The target is a pentatricopeptide repeat-containing protein from Mesangiospermae, and the binder is an antibody Fv whose residues are numbered sequentially along each chain.

Target sequence: MPSADHYGIMVYLLGRAGRLDKAHGLIKSMPMRPNVGVWGALLLTCQLHSNVELGEIAAQHCIEMEPDSSGYCSLLANIYASAERWDDAKRLRKMMEETKLTKTPGCSWMEST

Starting binder, heavy chain then light chain: VH: EVQLVESGGGLIQPGGSLRLSCAASGLTLSNYLMSWVRQAPGKGLEWVSVIYIIGKTDYADSVKGRFTISRDNSKNTLYLQMNSLRAEDTAVYYCARLDDSKISWGQGTLVTVSS VL: DIQMTQSPSSLSASVGDRVTITCQASQDILDLLNWYQQKPGKAPKLLIYDASSLETGVPSRFSGSGSGTDFTFTISSLQPEDIATYYCQQLLDVPWTFGQGTRLEIK

Backbone model:
Amino acid sequence: MPSADHYGIMVYLLGRAGRLDKAHGLIKSMPMRPNVGVWGALLLTCQLHSNVELGEIAAQHCIEMEPDSSGYCSLLANIYASAERWDDAKRLRKMMEETKLTKTPGCSWMEST
Amino acid sequence: EVQLVESGGGLIQPGGSLRLSCAASGLTLSNYLMSWVRQAPGKGLEWVSVIYIIGKTDYADSVKGRFTISRDNSKNTLYLQMNSLRAEDTAVYYCARLDDSKISWGQGTLVTVSS
Amino acid sequence: DIQMTQSPSSLSASVGDRVTITCQASQDILDLLNWYQQKPGKAPKLLIYDASSLETGVPSRFSGSGSGTDFTFTISSLQPEDIATYYCQQLLDVPWTFGQGTRLEIK
Repeated sequence: MPSADHYGIMVYLLGRAGRLDKAHGLIKSMPMRPNVGVWGALLLTCQLHSNVELGEIAAQHCIEMEPDSSGYCSLLANIYASAERWDDAKRLRKMMEETKLTKTPGCSWMEST
Repeated sequence: EVQLVESGGGLIQPGGSLRLSCAASGLTLSNYLMSWVRQAPGKGLEWVSVIYIIGKTDYADSVKGRFTISRDNSKNTLYLQMNSLRAEDTAVYYCARLDDSKISWGQGTLVTVSS
Repeated sequence: DIQMTQSPSSLSASVGDRVTITCQASQDILDLLNWYQQKPGKAPKLLIYDASSLETGVPSRFSGSGSGTDFTFTISSLQPEDIATYYCQQLLDVPWTFGQGTRLEIK
């Protein structure tokens, strides 16, 4: 049986090839719980292809699994910027600065809205 | 309708340079992965290079360091700059658009590298 | 790099015959395999994507199957206009390699 790490490699390759919906589908079909590396692979490749919808989904999962990491919000802000979603990128970066002051990073805007 | 039209091929001596162009109509190039694929006369197809939506690039090992893929979004045109050309670079060069799993091809432009 | 091995290299068949071409990948590529038809002097034309999905406008006599490493392309009833060279291509990882091609001729 493939490990979660093996699925992460396949998700990255699919996403890198531009097959982002198929990569997401592969994650949903996993017989075990996806680790943060698997969702991180989808998130990273969403940046490569400026895919906002799937990038938001992947970032949400990454942040839920590693709420103390600030890197996932940064990737999502980059996705917004690459898609010319400047207001969304600006709002997320402002929230990251406010969260930094409280020591609790995370994209809480995804929870409240 | 989508059209991809390659140009800039020709005869060049080894060590020379050429720039290929692929003019697109019916699509916005920057929304897709764009690729070059080549075919030596009487031979099979060989992937050459890709440019991603954000502008990152990848190359086949055989052309890495000599070829540069780029695009000009204002002209909706893809380019392949080919430097230090060798006889083995002789091929028809196709511009290709990748839309998810589907590839659309141009008609190709012939590059001949010969002394 | 992922190697794509296509068989046979050439094939002769009669109009109406069932034609089968195979493609084997050196590693698991899921179903990320396309089939192309190329006529002399022309660009390749996509027939089958994702191993088994028929491209719009392609006649239903063309089909594909397989996943993982072993893939099959079939023409159920060969027509004269099907004379061409056929290629498989994996789209899992760069370089997005092609099989060497199968030249199909009518007897």

All structures, contacts and effects on binding described here are computed, so they are best read as reasonable guesses from a prediction model, not as measurements.

Phenylalanine in place of heavy-chain Ile53: predicted effect, unfavorable for binding relative to the running best, which at this point was the starting design. Ile53 lies in the second CDR of the heavy chain, where its compact aliphatic side chain rested against the target's His49. The mutant was not placed with confidence, so the contacts of Phe53 are unknown. The larger, flat aromatic ring may simply have been too bulky for the space beside His49. The starting design stayed the running best.

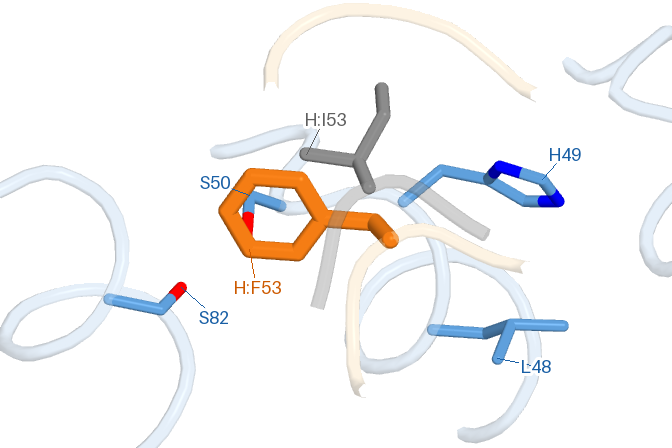
Close-up of phenylalanine in place of heavy-chain Ile53, with the old side chain in gray, the new one in orange and the target's Leu48, His49, Ser50 and Ser82 in blue. Throughout, dashed lines are the polar contacts of just the one model drawn; the description keeps to bonds found in a majority of the models.

Relative to the running best, serine in place of heavy-chain Asp100 together with lysine in place of light-chain Leu32 seemed, in the prediction, to disfavor complex formation with the target. Asp100, in the third heavy-chain CDR, formed a salt bridge with the target's Arg19, while Leu32, in the first light-chain CDR, lay against Leu14 and Lys22. The model offered no reliable pose for the double mutant. Serine carries no charge to pair with Arg19, and Lys32 would put a positive charge near the target's Lys22, so either edit could plausibly have hurt; the pair cannot say which did. Neither was carried forward.

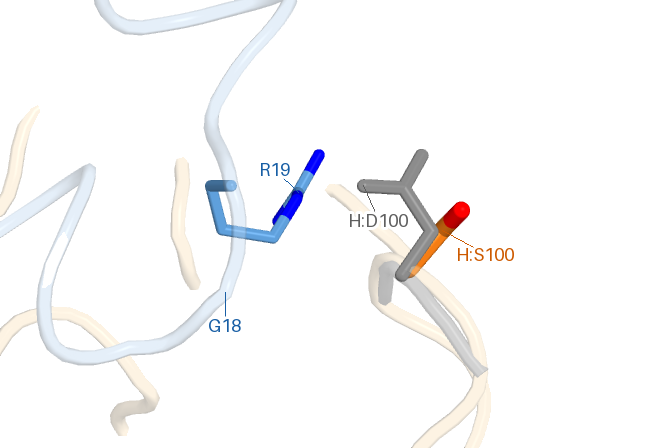
Close-up of serine in place of heavy-chain Asp100, laid onto the earlier design's pose, with the target's Gly18 and Arg19.

The mutant with phenylalanine in place of both light-chain Leu32 and light-chain Leu92 was predicted to bind the target less avidly than the running best. Leu32 touched Leu14 and Lys22, and Leu92, in the third light-chain CDR, sat among the target's Met10, Leu13 and Leu14, a greasy stretch of helix that suits an aliphatic side chain. Both edits kept the hydrophobic character but added bulk, which may have been more than this surface could accommodate. With the mutant's pose uncertain and the edits made together, the blame cannot be divided. The running best was unchanged.

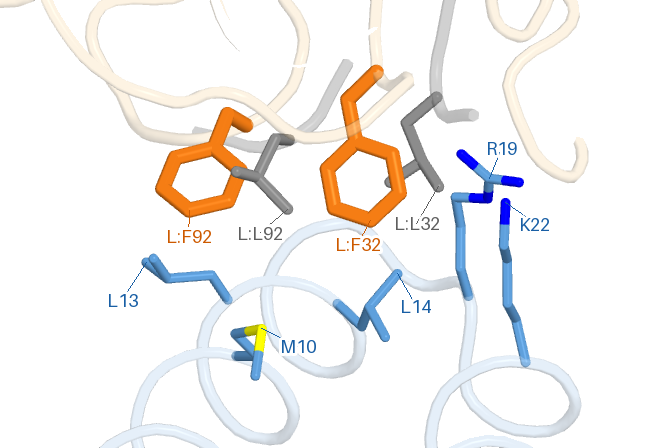
Close-up of phenylalanine in place of light-chain Leu32 and light-chain Leu92, with the target's Met10, Leu13, Leu14, Arg19 and Lys22.

Binding after asparagine in place of heavy-chain Leu33 and glutamate in place of light-chain Leu30 was predicted to be weaker. Leu33, in the first heavy-chain CDR, contacted His49 of the target, and Leu30, in the first light-chain CDR, covered Met10 and Leu14. Both edits exchanged a hydrophobic side chain for a polar one, and glutamate also brought a charge to a nonpolar patch. That mismatch is a likely reason for the loss, though the two edits were not separated and the mutant's contacts were not resolved. Both were dropped.

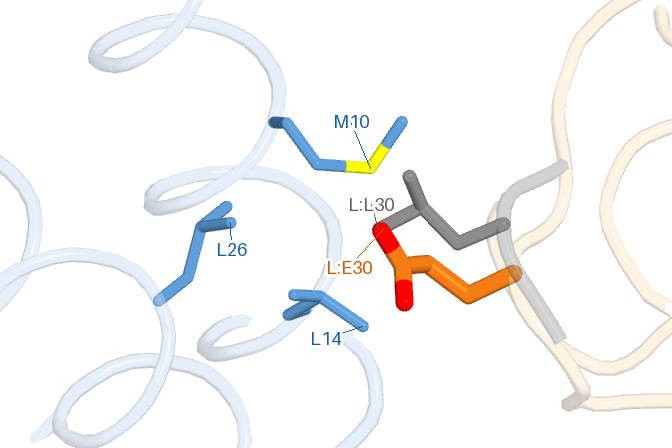
Close-up of glutamate in place of light-chain Leu30, with the target's Met10, Leu14 and Leu26.

Leucine in place of light-chain Asp93 was expected to weaken binding. Asp93, in the third light-chain CDR, did two things in the running best: it lay against the target's Leu13 and formed a salt bridge with Arg16. Leucine might have suited Leu13, but it has no charge to offer Arg16, and losing that pairing probably cost more than any added greasy contact returned. The new side chain's position could not be modelled dependably. Asp93 was retained.

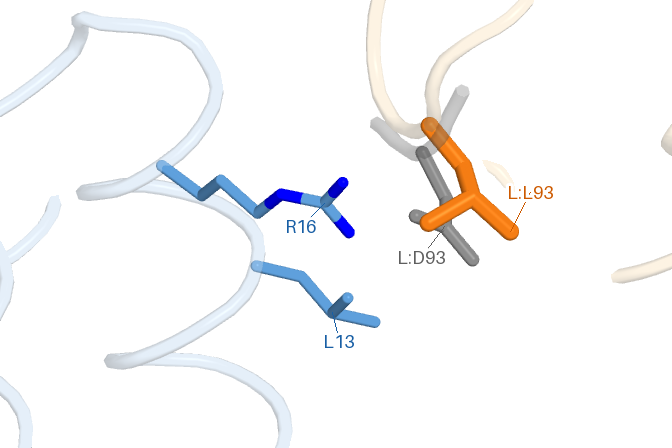
Close-up of leucine in place of light-chain Asp93, with the target's Leu13 and Arg16.

Leucine in place of heavy-chain Ser101: predicted effect, unfavorable for binding. Ser101 is the neighbor of Asp100 in the third heavy-chain CDR and made only a marginal contact with the target's Arg19. A small polar residue is at ease beside a charged one; a bulkier, purely aliphatic side chain is less so, and this may explain the result. No trustworthy pose was available to test the idea. Ser101 stayed in the running best.

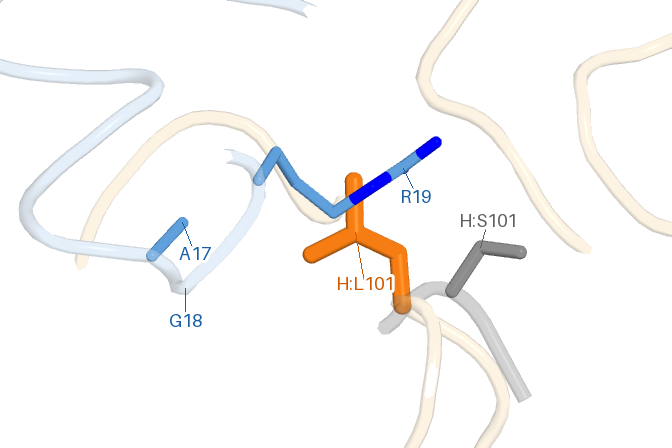
Close-up of leucine in place of heavy-chain Ser101, laid onto the earlier design's pose, with the target's Ala17, Gly18 and Arg19.

Relative to the running best, glycine in place of heavy-chain Asp100 seemed, in the prediction, to disfavor complex formation with the target. Here Asp100 was changed on its own. Glycine has no side chain, so it could supply neither the negative charge that paired with Arg19 nor the contact that went with it. The loss of that salt bridge is the simplest explanation, although the mutant's own interface was left undefined by the model. Asp100 remained in place.

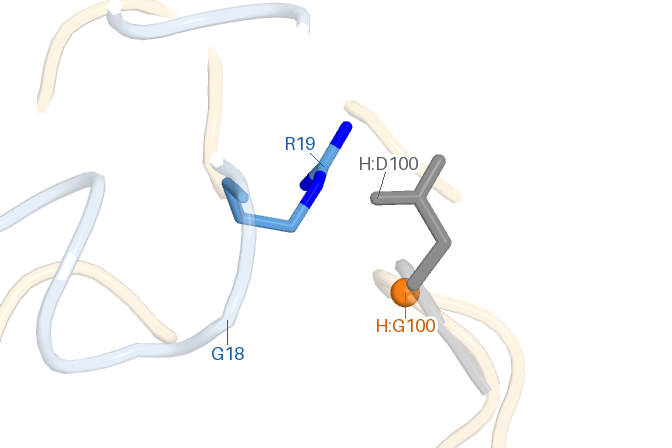
Close-up of glycine in place of heavy-chain Asp100, laid onto the earlier design's pose, with the target's Gly18 and Arg19.

The mutant with asparagine in place of light-chain Asp31 was predicted to bind the target less avidly than the running best. Asp31, in the first light-chain CDR, formed a salt bridge with the target's Lys22. Asparagine is almost the same size and still polar, but it is neutral. Because so little else changed, the result suggests that the negative charge itself mattered opposite Lys22. The mutant's contacts were again too uncertain to describe, and Asp31 was kept.

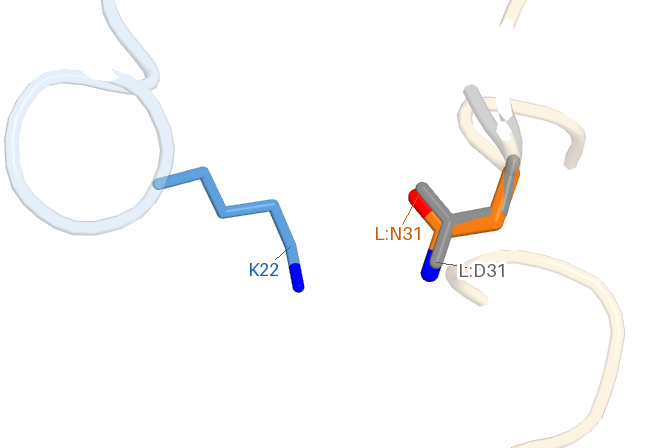
Close-up of asparagine in place of light-chain Asp31, with the target's Lys22.

Binding after threonine in place of heavy-chain Ile53 and phenylalanine in place of heavy-chain Ser101 was predicted to be weaker. Ile53 lay against His49 of the target, and Ser101 grazed Arg19. Threonine is smaller and more polar than isoleucine, so it would offer less hydrophobic surface to His49; phenylalanine would set a large nonpolar ring near a charged arginine. Either change could have contributed, and with no firm pose for the mutant the two cannot be told apart. The running best stood.

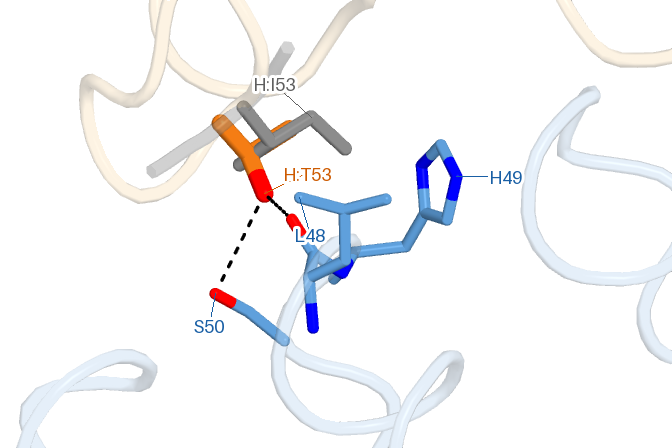
Close-up of threonine in place of heavy-chain Ile53, with the target's Leu48, His49 and Ser50.

Phenylalanine in place of heavy-chain Leu33, combined with tyrosine in place of light-chain Leu92, was expected to weaken binding. In the running best, Leu33 met the target's His49 and Leu92 nestled against Met10, Leu13 and Leu14. Both edits replaced leucine with a larger aromatic residue, and tyrosine also added a hydroxyl group near a nonpolar surface. Excess size is a reasonable suspicion, but the model did not settle on a pose, and the shares of the two edits remain unknown. Both leucines were kept.

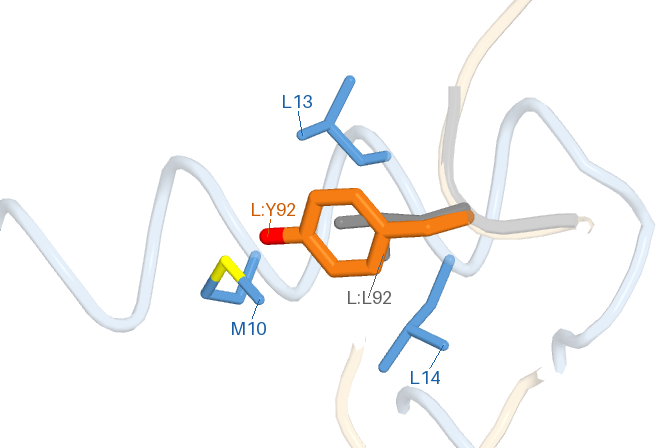
Close-up of tyrosine in place of light-chain Leu92, laid onto the earlier design's pose, with the target's Met10, Leu13 and Leu14.

Phenylalanine in place of light-chain Leu30 and glutamate in place of light-chain Asp31: predicted effect, unfavorable for binding. Leu30 covered Met10 and Leu14, and Asp31 held its salt bridge with Lys22. Glutamate preserves the negative charge but is longer, and phenylalanine preserves the greasiness but is bulkier. The edits therefore kept the chemistry and altered the size, which may be what this stretch of the loop tolerated poorly. The mutant's pose was unclear, and the pair was not dissected. Neither edit was adopted.

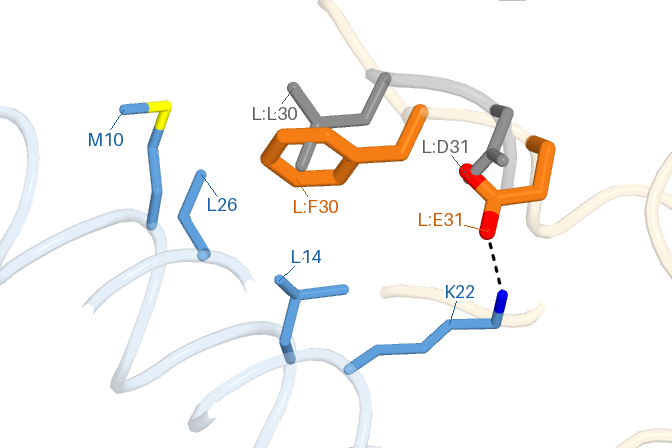
Close-up of phenylalanine in place of light-chain Leu30 and glutamate in place of light-chain Asp31, with the target's Met10, Leu14, Lys22 and Leu26.

Relative to the running best, tyrosine in place of light-chain Asp31 together with valine in place of light-chain Leu92 seemed, in the prediction, to disfavor complex formation with the target. Tyrosine would remove the negative charge facing Lys22, which fits the earlier result with asparagine at the same position. Valine is shorter than leucine and might reach Met10, Leu13 and Leu14 less fully. The contribution of valine cannot be isolated here, and the mutant's contacts were not confidently modelled. The running best was unchanged.

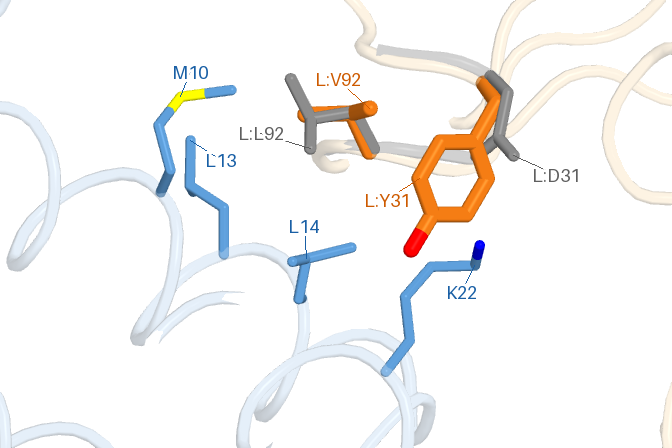
Close-up of valine in place of light-chain Leu92 and tyrosine in place of light-chain Asp31, laid onto the earlier design's pose, with the target's Met10, Leu13, Leu14 and Lys22.

The mutant with glutamine in place of heavy-chain Lys56 was predicted to bind the target more avidly than the running best. Lys56, in the second heavy-chain CDR, lay along the target's Leu48 but also placed its positive charge close to that of Arg16. Glutamine kept the contact with Leu48 and is neutral, so relief from that repulsion is the likely source of the gain. This mutant became the running best, and Gln56 was carried forward.

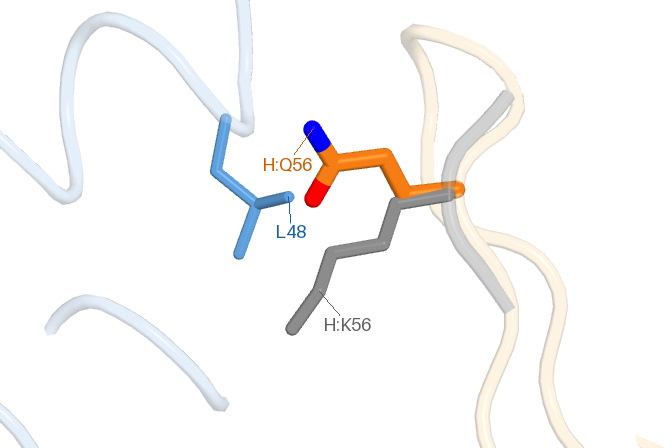
Close-up of glutamine in place of heavy-chain Lys56, with the target's Leu48.

Binding after valine in place of heavy-chain Ile54 was predicted to be about the same. Ile54, also in the second heavy-chain CDR, rested on the target's Leu48, and Val54 did likewise. The two side chains are both aliphatic and differ only slightly in size, so a near-neutral result is unsurprising. The edit was not kept, and Ile54 remained in the running best.

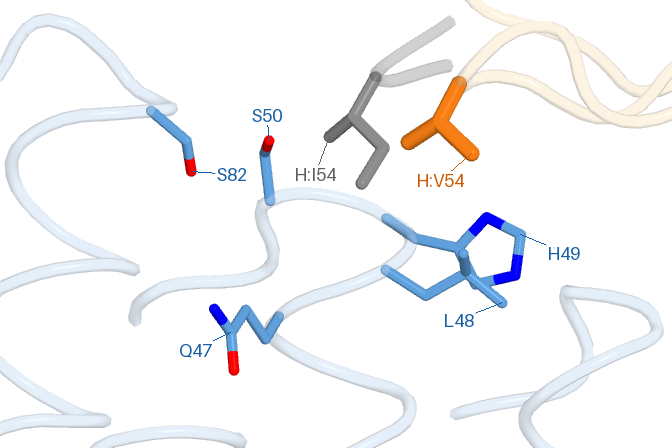
Close-up of valine in place of heavy-chain Ile54, with the target's Gln47, Leu48, His49, Ser50 and Ser82.

Valine in place of light-chain Leu32 was expected to improve binding, and by a large margin. Leu32 had lain against Leu14 and Lys22 of the target; the smaller Val32 made only faint contact with Leu14, Arg19 and Lys22. The compensation appeared next door, where light-chain Asp50, in the second light-chain CDR, gained a salt bridge with Lys22. A plausible reading is that the smaller side chain left room for this charge pairing. Val32 joined Gln56 in the new running best.

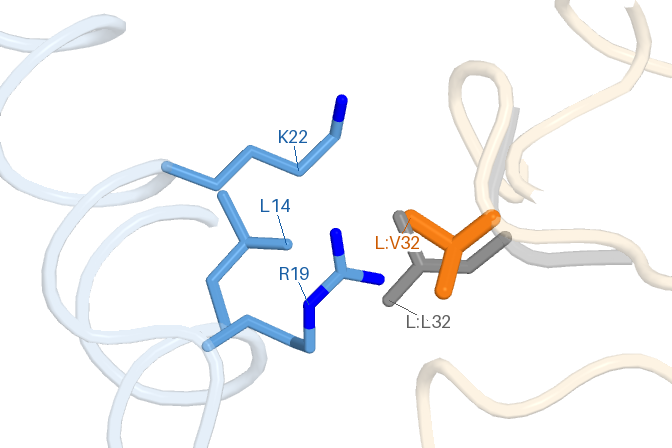
Close-up of valine in place of light-chain Leu32, with the target's Leu14, Arg19 and Lys22.

Valine in place of both heavy-chain Ile53 and heavy-chain Ile54: predicted effect, favorable for binding. Val53 still contacted the target's His49 and Val54 still contacted Leu48, while the backbone of residue 54 gained a hydrogen bond with the backbone of Leu48. That added bond may account for the improvement. Valine at position 54 alone had been roughly neutral in an earlier background, so the benefit may depend on Val53 or on the pair; the two were not separated here. Both valines were carried forward.

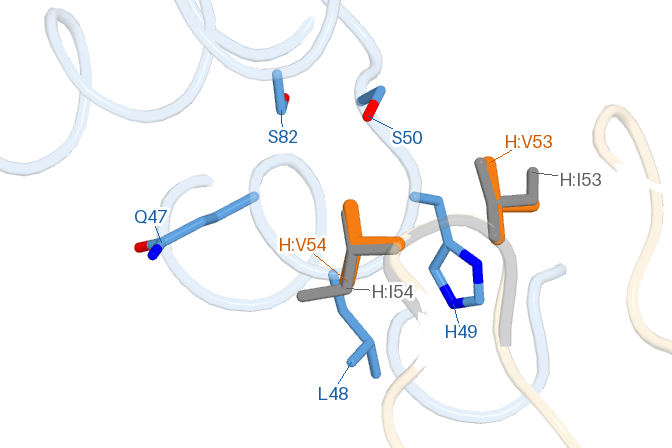
Close-up of valine in place of heavy-chain Ile54 and heavy-chain Ile53, with the target's Gln47, Leu48, His49, Ser50 and Ser82.

Relative to the running best, leucine in place of light-chain Val32 seemed, in the prediction, to disfavor complex formation with the target strongly. Leu32 regained its fuller contact with Leu14 and Lys22, yet light-chain Asp50 lost its salt bridge with Lys22 and light-chain Asp28 lost its contact with Met10. Light-chain Leu92 also shifted, touching Met10 instead of Leu14. The larger side chain apparently bought local contact at the expense of its neighbors, mirroring the earlier change in the opposite direction. Val32 was kept.

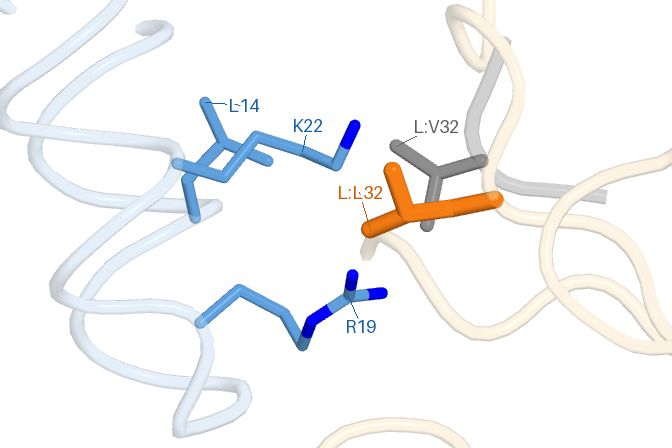
Close-up of leucine in place of light-chain Val32, with the target's Leu14, Arg19 and Lys22.

The mutant with tyrosine in place of heavy-chain Ser101 was predicted to bind the target about as well as the running best. Like Ser101, Tyr101 made only slight contact with Arg19. Its hydroxyl group may make it easier to accommodate there than a purely nonpolar side chain, but the added ring brought no evident new contact. The edit was not adopted.

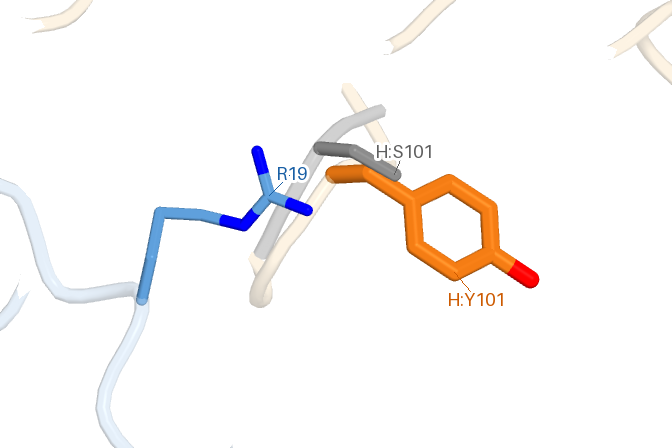
Close-up of tyrosine in place of heavy-chain Ser101, with the target's Arg19.

The overall best was therefore the design carrying heavy-chain Gln56, Val53 and Val54 and light-chain Val32, predicted to bind far better than the starting design.

Final binder, heavy chain then light chain: VH: EVQLVESGGGLIQPGGSLRLSCAASGLTLSNYLMSWVRQAPGKGLEWVSVIYVVGQTDYADSVKGRFTISRDNSKNTLYLQMNSLRAEDTAVYYCARLDDSKISWGQGTLVTVSS VL: DIQMTQSPSSLSASVGDRVTITCQASQDILDVLNWYQQKPGKAPKLLIYDASSLETGVPSRFSGSGSGTDFTFTISSLQPEDIATYYCQQLLDVPWTFGQGTRLEIK

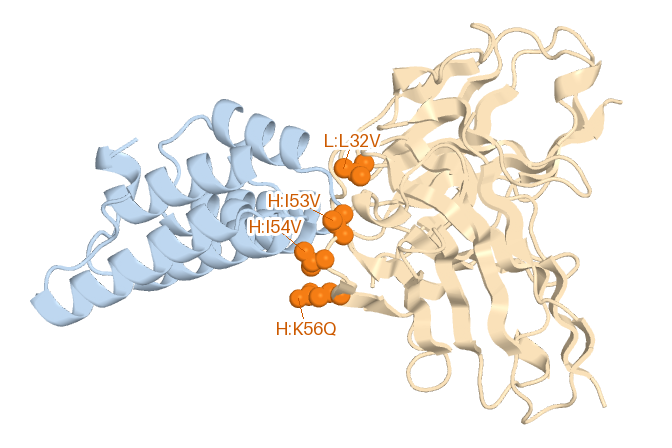
The whole final complex, with the target in pale blue, the binder in pale orange and the side chains that differ from the start shown as orange spheres.

What the predictions favor for this target is negative charge set against its basic residues, with compact hydrophobic side chains between. Heavy-chain Asp100 should stay acidic to pair with Arg19, since glycine alone was enough to weaken predicted binding. Light-chain Asp31 should keep its charge opposite Lys22; the longer glutamate also fared poorly, though only alongside another edit. Light-chain Asp50, paired with Arg19 and Lys22, and heavy-chain Asp58, paired with Arg16, were never varied but appear to carry weight. Light-chain Asp93 is also better left acidic, although in the final model it touched Leu13 and no longer paired with Arg16.

At heavy-chain position 56, a neutral side chain that still covers Leu48 is preferred to a positive one near Arg16. Light-chain position 32 wants the small valine, as leucine there was much worse. Heavy-chain positions 53 and 54 suit valine as a pair, against His49 and Leu48, while phenylalanine at 53 was unfavorable. Light-chain Leu30 and Leu92, facing the Met10, Leu13 and Leu14 patch, and heavy-chain Leu33, near His49, are best left as leucine, more tentatively, because their replacements were tested only in combination. Heavy-chain position 101 accepts serine or tyrosine, but leucine weakened predicted binding. The things to avoid, then, are added positive charge near Arg16, loss of the acidic partners, and extra bulk where a small side chain lets its neighbors make contact.